# Reshaping a nanobody against ribonuclease VapC

The nanobody covers a largely helical surface of ribonuclease VapC from Chloroflexota, where a hydrophobic patch lies among charged side chains and beside a short polar loop. All structures and outcomes here are computed predictions, untested by experiment.

Target: MKSLLDTDTCVFWLRGSASVRNHLEAVDLESVAVSVVTLAELRYGADCSTCPEDNHQAIDNFVNGITILDTDSEVARSFGEIKARLRKEGKLIEDFDLLIAATAQVHNLCLVTNNVKHFNRIDDLRLENWVTK

Starting nanobody: QVQLVESGGGLVQAGGSLRLSCAASGSISGINTYGWYRQAPGKERELVAAISSRNGNTYYADSVKGRFTISRDNAKNTVYLQMNSLKPEDTAVYYCAAMGFLDEVPYWGQGTQVTVSS

In silico complex, binder last:
Amino acid sequence: MKSLLDTDTCVFWLRGSASVRNHLEAVDLESVAVSVVTLAELRYGADCSTCPEDNHQAIDNFVNGITILDTDSEVARSFGEIKARLRKEGKLIEDFDLLIAATAQVHNLCLVTNNVKHFNRIDDLRLENWVTK
Amino acid sequence: QVQLVESGGGLVQAGGSLRLSCAASGSISGINTYGWYRQAPGKERELVAAISSRNGNTYYADSVKGRFTISRDNAKNTVYLQMNSLKPEDTAVYYCAAMGFLDEVPYWGQGTQVTVSS
């Protein structure tokens, strides 16, 4: 399977989005992954929040049963290729998004994001948006 | 849908005490913290105190530490703010808030005025 959830999609789910929850309930959790980069962003957000322990617990509950994909040597190679091409085209996006996109490409996953226009700049990246519908 | 109704505000002399109450009704997935915010005239709304709905852990702004206590009665689904040693700078409209992931506030109360005279 499979789907890679970006950080926005995770935040929508954690805030109670019915549309994201309905999509997640329609698939096996074994087919869903998050990048370690997304997890890092969520953990940083929790540590900036008023009650970090509550937010860390929510993150723990959310990722229970979901695969967490590391930034390994293959992801680093893909990141460099994507970034160099986007730089030549004048279409750069920020590095954390590039690492998430590279993770999706290396693992042949569909990237689930509410920021479709942002990620559409990357050729051969399959995208879905679970926030609408 | 969550409804939040504050009570307990009023006029008090400096050094005095007030207890604010916030009755919460309804049910909402994604709410994990209740908070009290305040807004003085011409200022931004600021978080004063918060309490976790899961484990009861608390947060206090530095300006109120040692003077204010937040608590919750689970049976009544009511959050309290005990305000002691009140100062004129505590004068504000106090709002109850239901807080979601990463301090999102989808639900606010209507506010209750606290006025501290010298």

Residues are numbered sequentially along each chain, with no antibody numbering scheme.

At the outset, the binder's CDR3 rests Phe101 against target Val11, Leu14, Arg15, Leu42, Asn55, Ala58 and Ile59, with Leu102, Asp103 and Glu104 making contacts alongside. CDR2 hydrogen-bonds to target Glu53 and Asp54. Each step applies swaps to the binder's best version so far, called the template.

## 1. Ser29Ala + Phe101His + Leu102Pro

This combination is predicted to weaken binding greatly, and the variant cannot be placed reliably. Histidine brings polarity to the hydrophobic patch under Phe101. Proline lacks a backbone NH and could disturb the main-chain hydrogen bond from Leu102 to target Asn55. Ser29, in CDR1, only grazes the target, but the swaps cannot be judged separately.

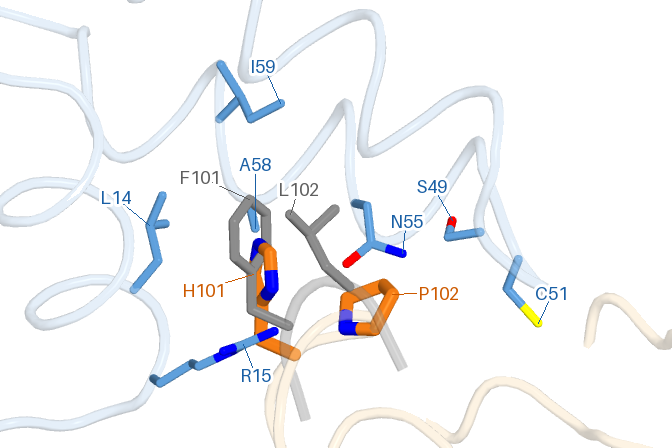
Phe101His and Leu102Pro, laid onto the earlier pose near target Leu14, Arg15 and Asn55, with old side chains gray, new ones orange and target residues blue. Dashes in these pictures mark polar contacts in a single prediction; the discussion ignores those that don't recur across predictions.

## 2. Thr33Ile

Predicted affinity decreases sharply, leaving no trustworthy pose. In the template, Thr33 of CDR1 just reaches target Cys51 and Asp54. Isoleucine is larger and has no hydroxyl, so it may crowd this spot.

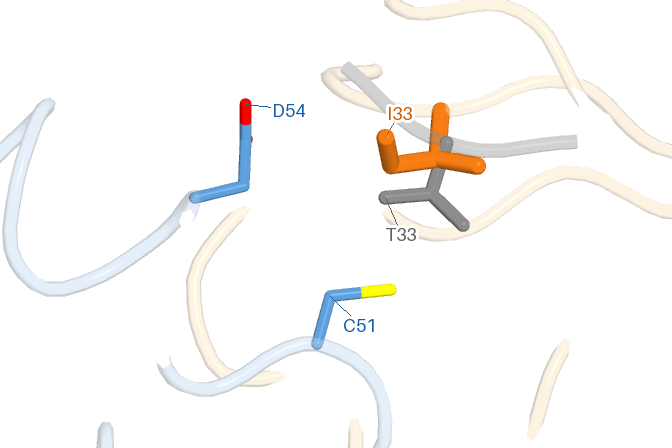
Thr33Ile beside target Cys51 and Asp54.

## 3. Gly100Tyr

The swap is expected to reduce affinity greatly, and the binding geometry becomes uncertain. Gly100 has no consistent target contact to lose. It directly precedes Phe101, however, and CDR3 may depend on its small size or backbone freedom.

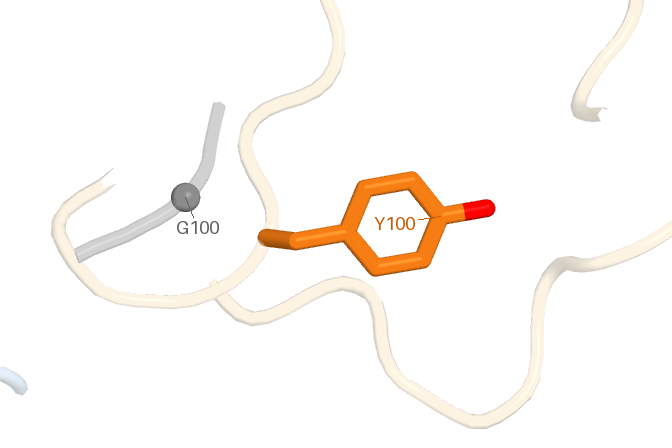
Gly100Tyr laid onto the earlier pose, with no target residue close enough to draw.

## 4. Gly30Leu

Predicted affinity increases, and this variant becomes the template. Gly30 brushes target Leu14, whereas Leu30 makes no lasting contact, although binder Thr33 now sits against target Cys51. The new side chain's contacts do not explain the gain, which may come from a change in the shape of CDR1.

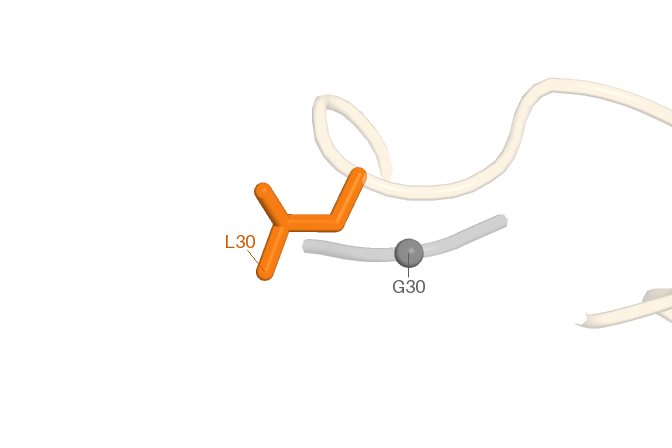
Gly30Leu, with the old binder laid onto the new pose and no target residue near enough to show.

## 5. Ser52Ala + Asn57Glu + Asp103Gly

Together these swaps are predicted to weaken binding severely, and no dependable pose emerges. Alanine cannot keep the hydrogen bond from Ser52 to target Asp54. Glutamate puts a negative charge where Asn57 bonds to the acidic target Glu53. Glycine removes the side chain that lies along target Ser49 and hydrogen-bonds to Thr50. Any of these could contribute.

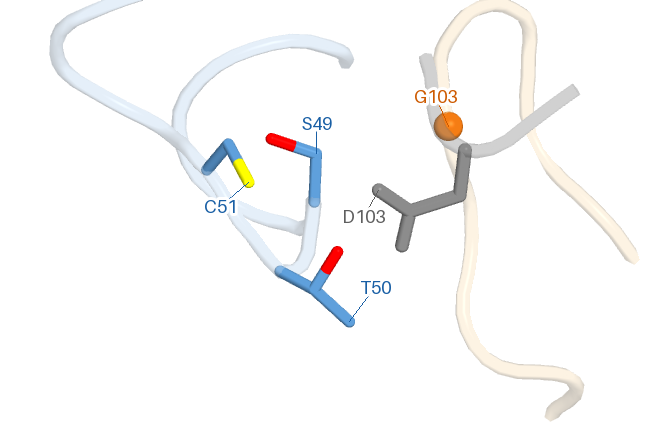
Asp103Gly next to target Ser49, Thr50 and Cys51.

## 6. Ser29Asp + Asn32Leu + Leu102Tyr

This set is expected to enhance affinity, and the template takes on all three swaps. Tyr102 keeps leucine's contacts with target Gly45 and Ala46 and its main-chain bond to Asn55. It also reaches target Leu42, lying against it and hydrogen-bonding to its backbone, a pairing that suits a ring tipped with a hydroxyl.

Leu32 rests on target Asp54 and Asn55, where Asn32 only skimmed Asp54, while position 29 stays clear of the target. Binder Leu30 now meets target Gly16, and Phe101 stops leaning on Arg15 and Leu42. This step alone cannot apportion the credit.

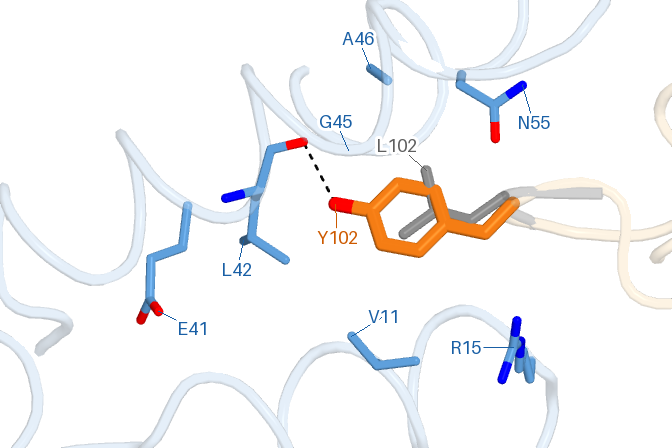
Leu102Tyr among target Val11, Leu42, Gly45, Ala46 and Asn55.

## 7. Ser52Leu

A large drop in predicted affinity follows, with no reliable placement of the binder. Leucine replaces the hydroxyl that bonds to target Asp54 with hydrophobic bulk, probably a poor neighbor for a carboxylate.

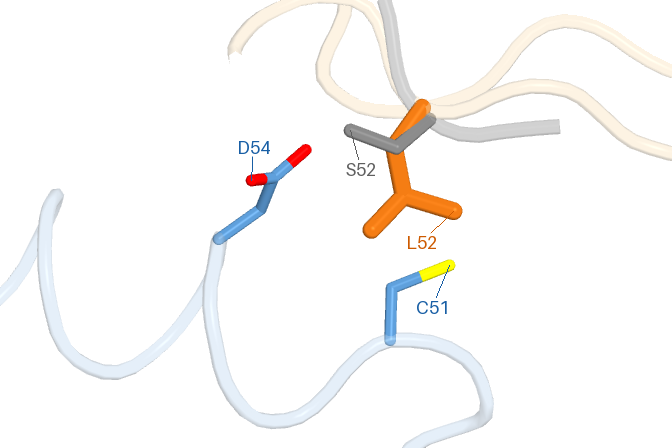
Ser52Leu near target Cys51 and Asp54.

## 8. Ser53Tyr + Phe101Trp + Tyr102Trp

These swaps are expected to reduce affinity substantially, and the pose is left unresolved. Ser53 of CDR2 lies at the edge of target Asp54, while Phe101 and Tyr102 already fit against the helices. Every replacement is larger, so crowding is plausible, though its source is unknown.

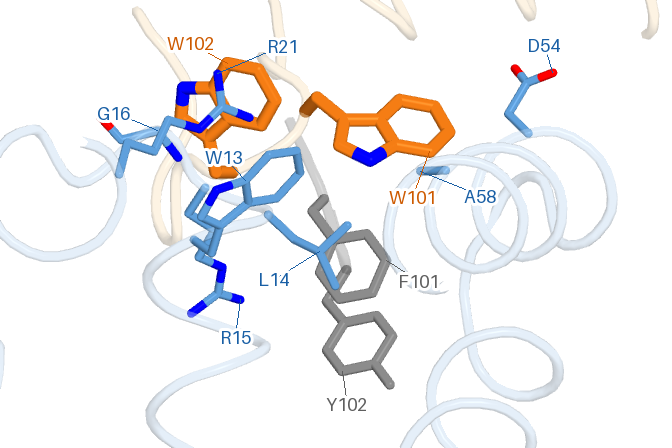
Phe101Trp and Tyr102Trp, laid onto the earlier pose, with target Leu14, Arg15, Asp54 and Ala58.

## 9. Tyr102Gln

Glutamine is predicted to weaken binding, so tyrosine stays. Gln102 retains the hydrogen bonds to the target's Leu42 backbone and Asn55, and still meets Gly45. It loses the ring's close fit with Leu42 and Ala46, although binder Phe101 regains Leu42. Hydrogen bonding alone appears insufficient here.

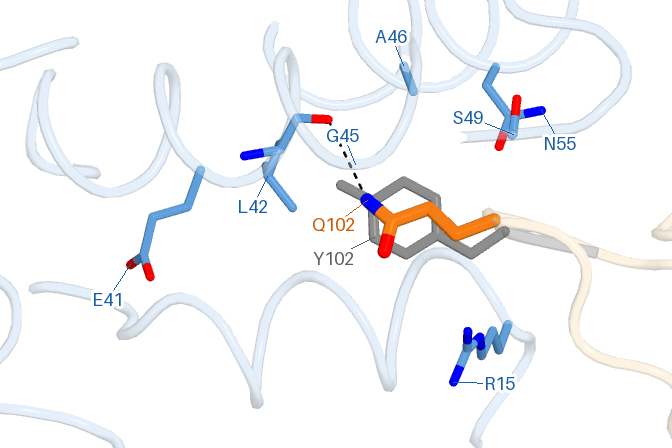
Tyr102Gln near target Leu42, Gly45, Ala46 and Asn55.

## 10. Leu30Thr + Leu32Gln + Glu104Gln

Predicted affinity falls steeply, and the complex cannot be modelled with confidence. Polar side chains replace the leucines that cover target Gly16, Asp54 and Asn55. Glutamine also removes the charge that lets Glu104 form a salt bridge with target Arg15. These effects cannot be disentangled.

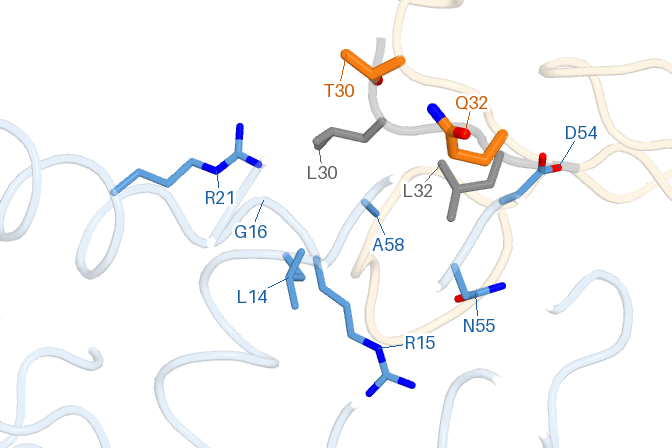
Leu30Thr and Leu32Gln, laid onto the earlier pose near target Gly16, Asp54 and Asn55.

## 11. Glu104Ser

This single swap is expected to reduce affinity greatly. Ser104 still touches target Arg15, and binder Phe101 moves back against it, but the salt bridge is gone. A negative charge facing this arginine seems to matter more than contact alone.

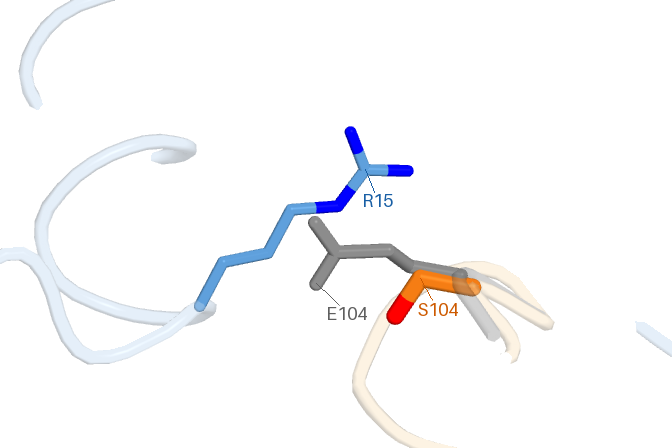
Glu104Ser facing target Arg15.

## 12. Tyr102Phe

Predicted affinity decreases, and the template is unchanged. Phe102 keeps the contacts with target Leu42, Gly45 and Ala46 and the main-chain bond to Asn55, and adds Val11. Without the hydroxyl, it cannot bond to the Leu42 backbone. Read with step 9, this suggests that the site rewards both ring and hydroxyl.

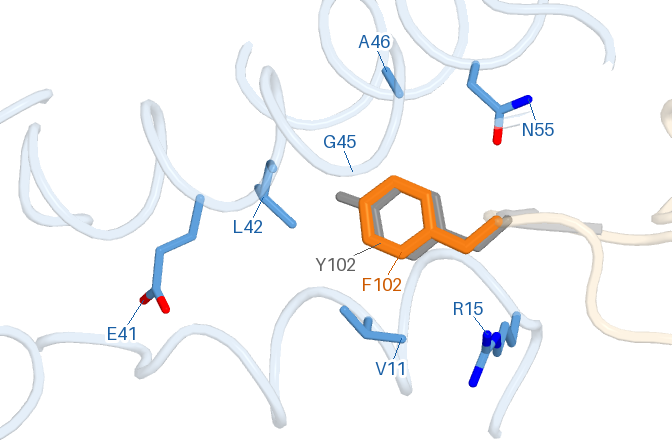
Tyr102Phe among target Val11, Leu42, Gly45 and Ala46.

## 13. Thr33Ala

Alanine is predicted to strengthen binding and is carried into the template. Thr33 presses on target Cys51, whereas Ala33 hardly reaches it, so added contact there cannot explain the gain. Given the isoleucine result in step 2, a small side chain may let the surrounding surfaces settle together.

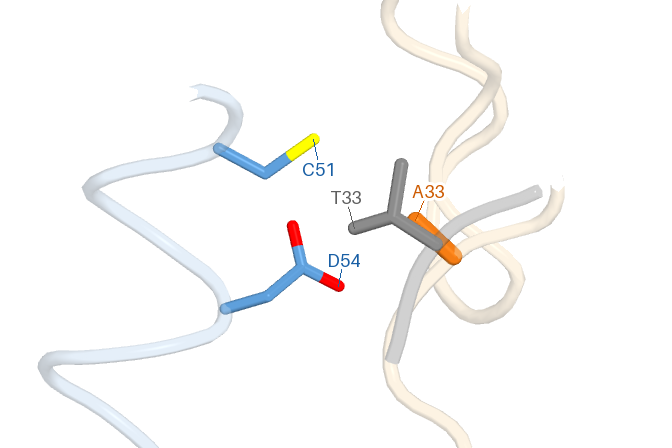
Thr33Ala beside target Cys51 and Asp54.

## 14. Leu32Pro + Ser52Gln + Arg54Lys

The combination is expected to reduce affinity sharply, with no convincing pose. Proline removes the leucine covering target Asp54 and Asn55 and constrains the CDR1 backbone. Glutamine may be too long to reproduce the bond from Ser52 to target Asp54. Lysine preserves the charge of binder Arg54, which only grazes that aspartate. No single cause is isolated.

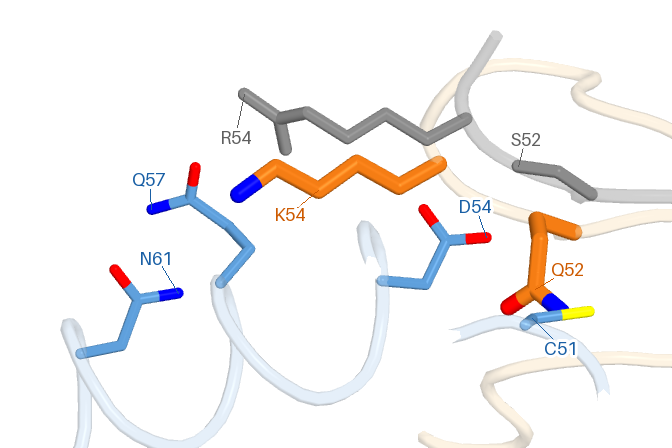
Ser52Gln and Arg54Lys near target Cys51, Asp54, Gln57 and Asn61.

## 15. Asp29Ser + Ala33Ser + Tyr102Leu

These swaps are predicted to weaken binding and are not kept. Position 29 remains away from the target, and Ser33 skims target Cys51 as alanine does. Leu102 keeps target Gly45 and Asn55 but loses tyrosine's contacts with Val11, Leu42 and Ala46, including the bond to the Leu42 backbone. Binder Phe101 picks up Leu42 again. Position 102 is the likeliest cause, in line with steps 9 and 12, though it is not changed alone.

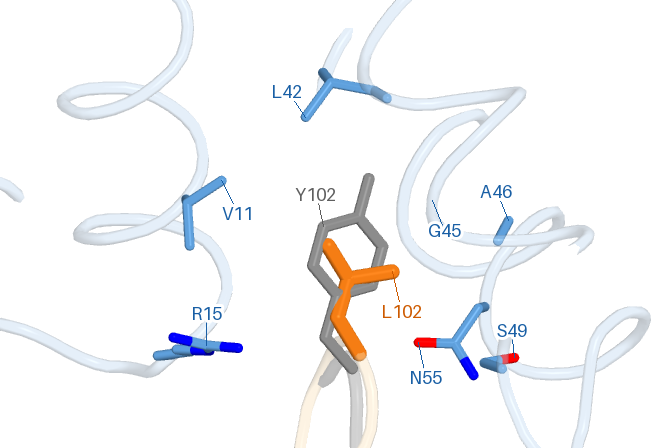
Tyr102Leu near target Val11, Leu42, Gly45, Ala46 and Asn55.

## The resulting design

The best design is the template from step 13, carrying Ser29Asp + Gly30Leu + Asn32Leu + Thr33Ala + Leu102Tyr. Its predicted affinity is far higher than that of the starting nanobody, and its interface is modelled with confidence.

Final nanobody: QVQLVESGGGLVQAGGSLRLSCAASGSIDLILAYGWYRQAPGKERELVAAISSRNGNTYYADSVKGRFTISRDNAKNTVYLQMNSLKPEDTAVYYCAAMGFYDEVPYWGQGTQVTVSS

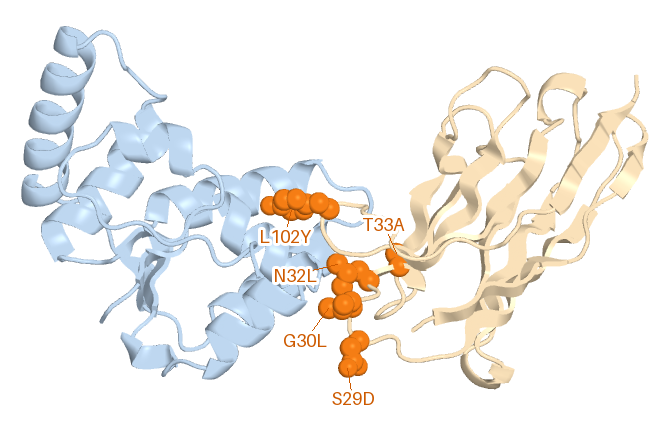
The whole final complex, with the target pale blue, the binder pale orange and side chains that differ from the start as orange spheres.

## What this target wants from a binder

The predictions favor an interface centered on CDR3. Phe101 covers the hydrophobic patch of target Val11, Leu14, Ala58 and Ile59, though it is never varied alone. Position 102 does best with tyrosine, whose ring lies against the helices and whose hydroxyl can reach the target's Leu42 backbone. Position 104 favors glutamate facing target Arg15, even though the final model shows contact without a clear salt bridge.

Around this core, the favored design keeps hydrogen-bonding side chains: Asp103 for target Thr50, Ser52 for target Asp54, and binder Asn55 and Asn57 for target Glu53. Binder Leu47 and Tyr59 also flank target Thr50. In CDR1, the predictions favor leucine at 30 and a small alanine at 33, while Asp29 and Leu32 are supported only as part of a combination.

The changes to avoid are added bulk at 33, 52 or 100, loss of the acidic side chain at 104, and loss of either ring or hydroxyl at 102. Prolines at 32 or 102 and tryptophans at 101 and 102 also fare poorly in the predictions, but only alongside other swaps.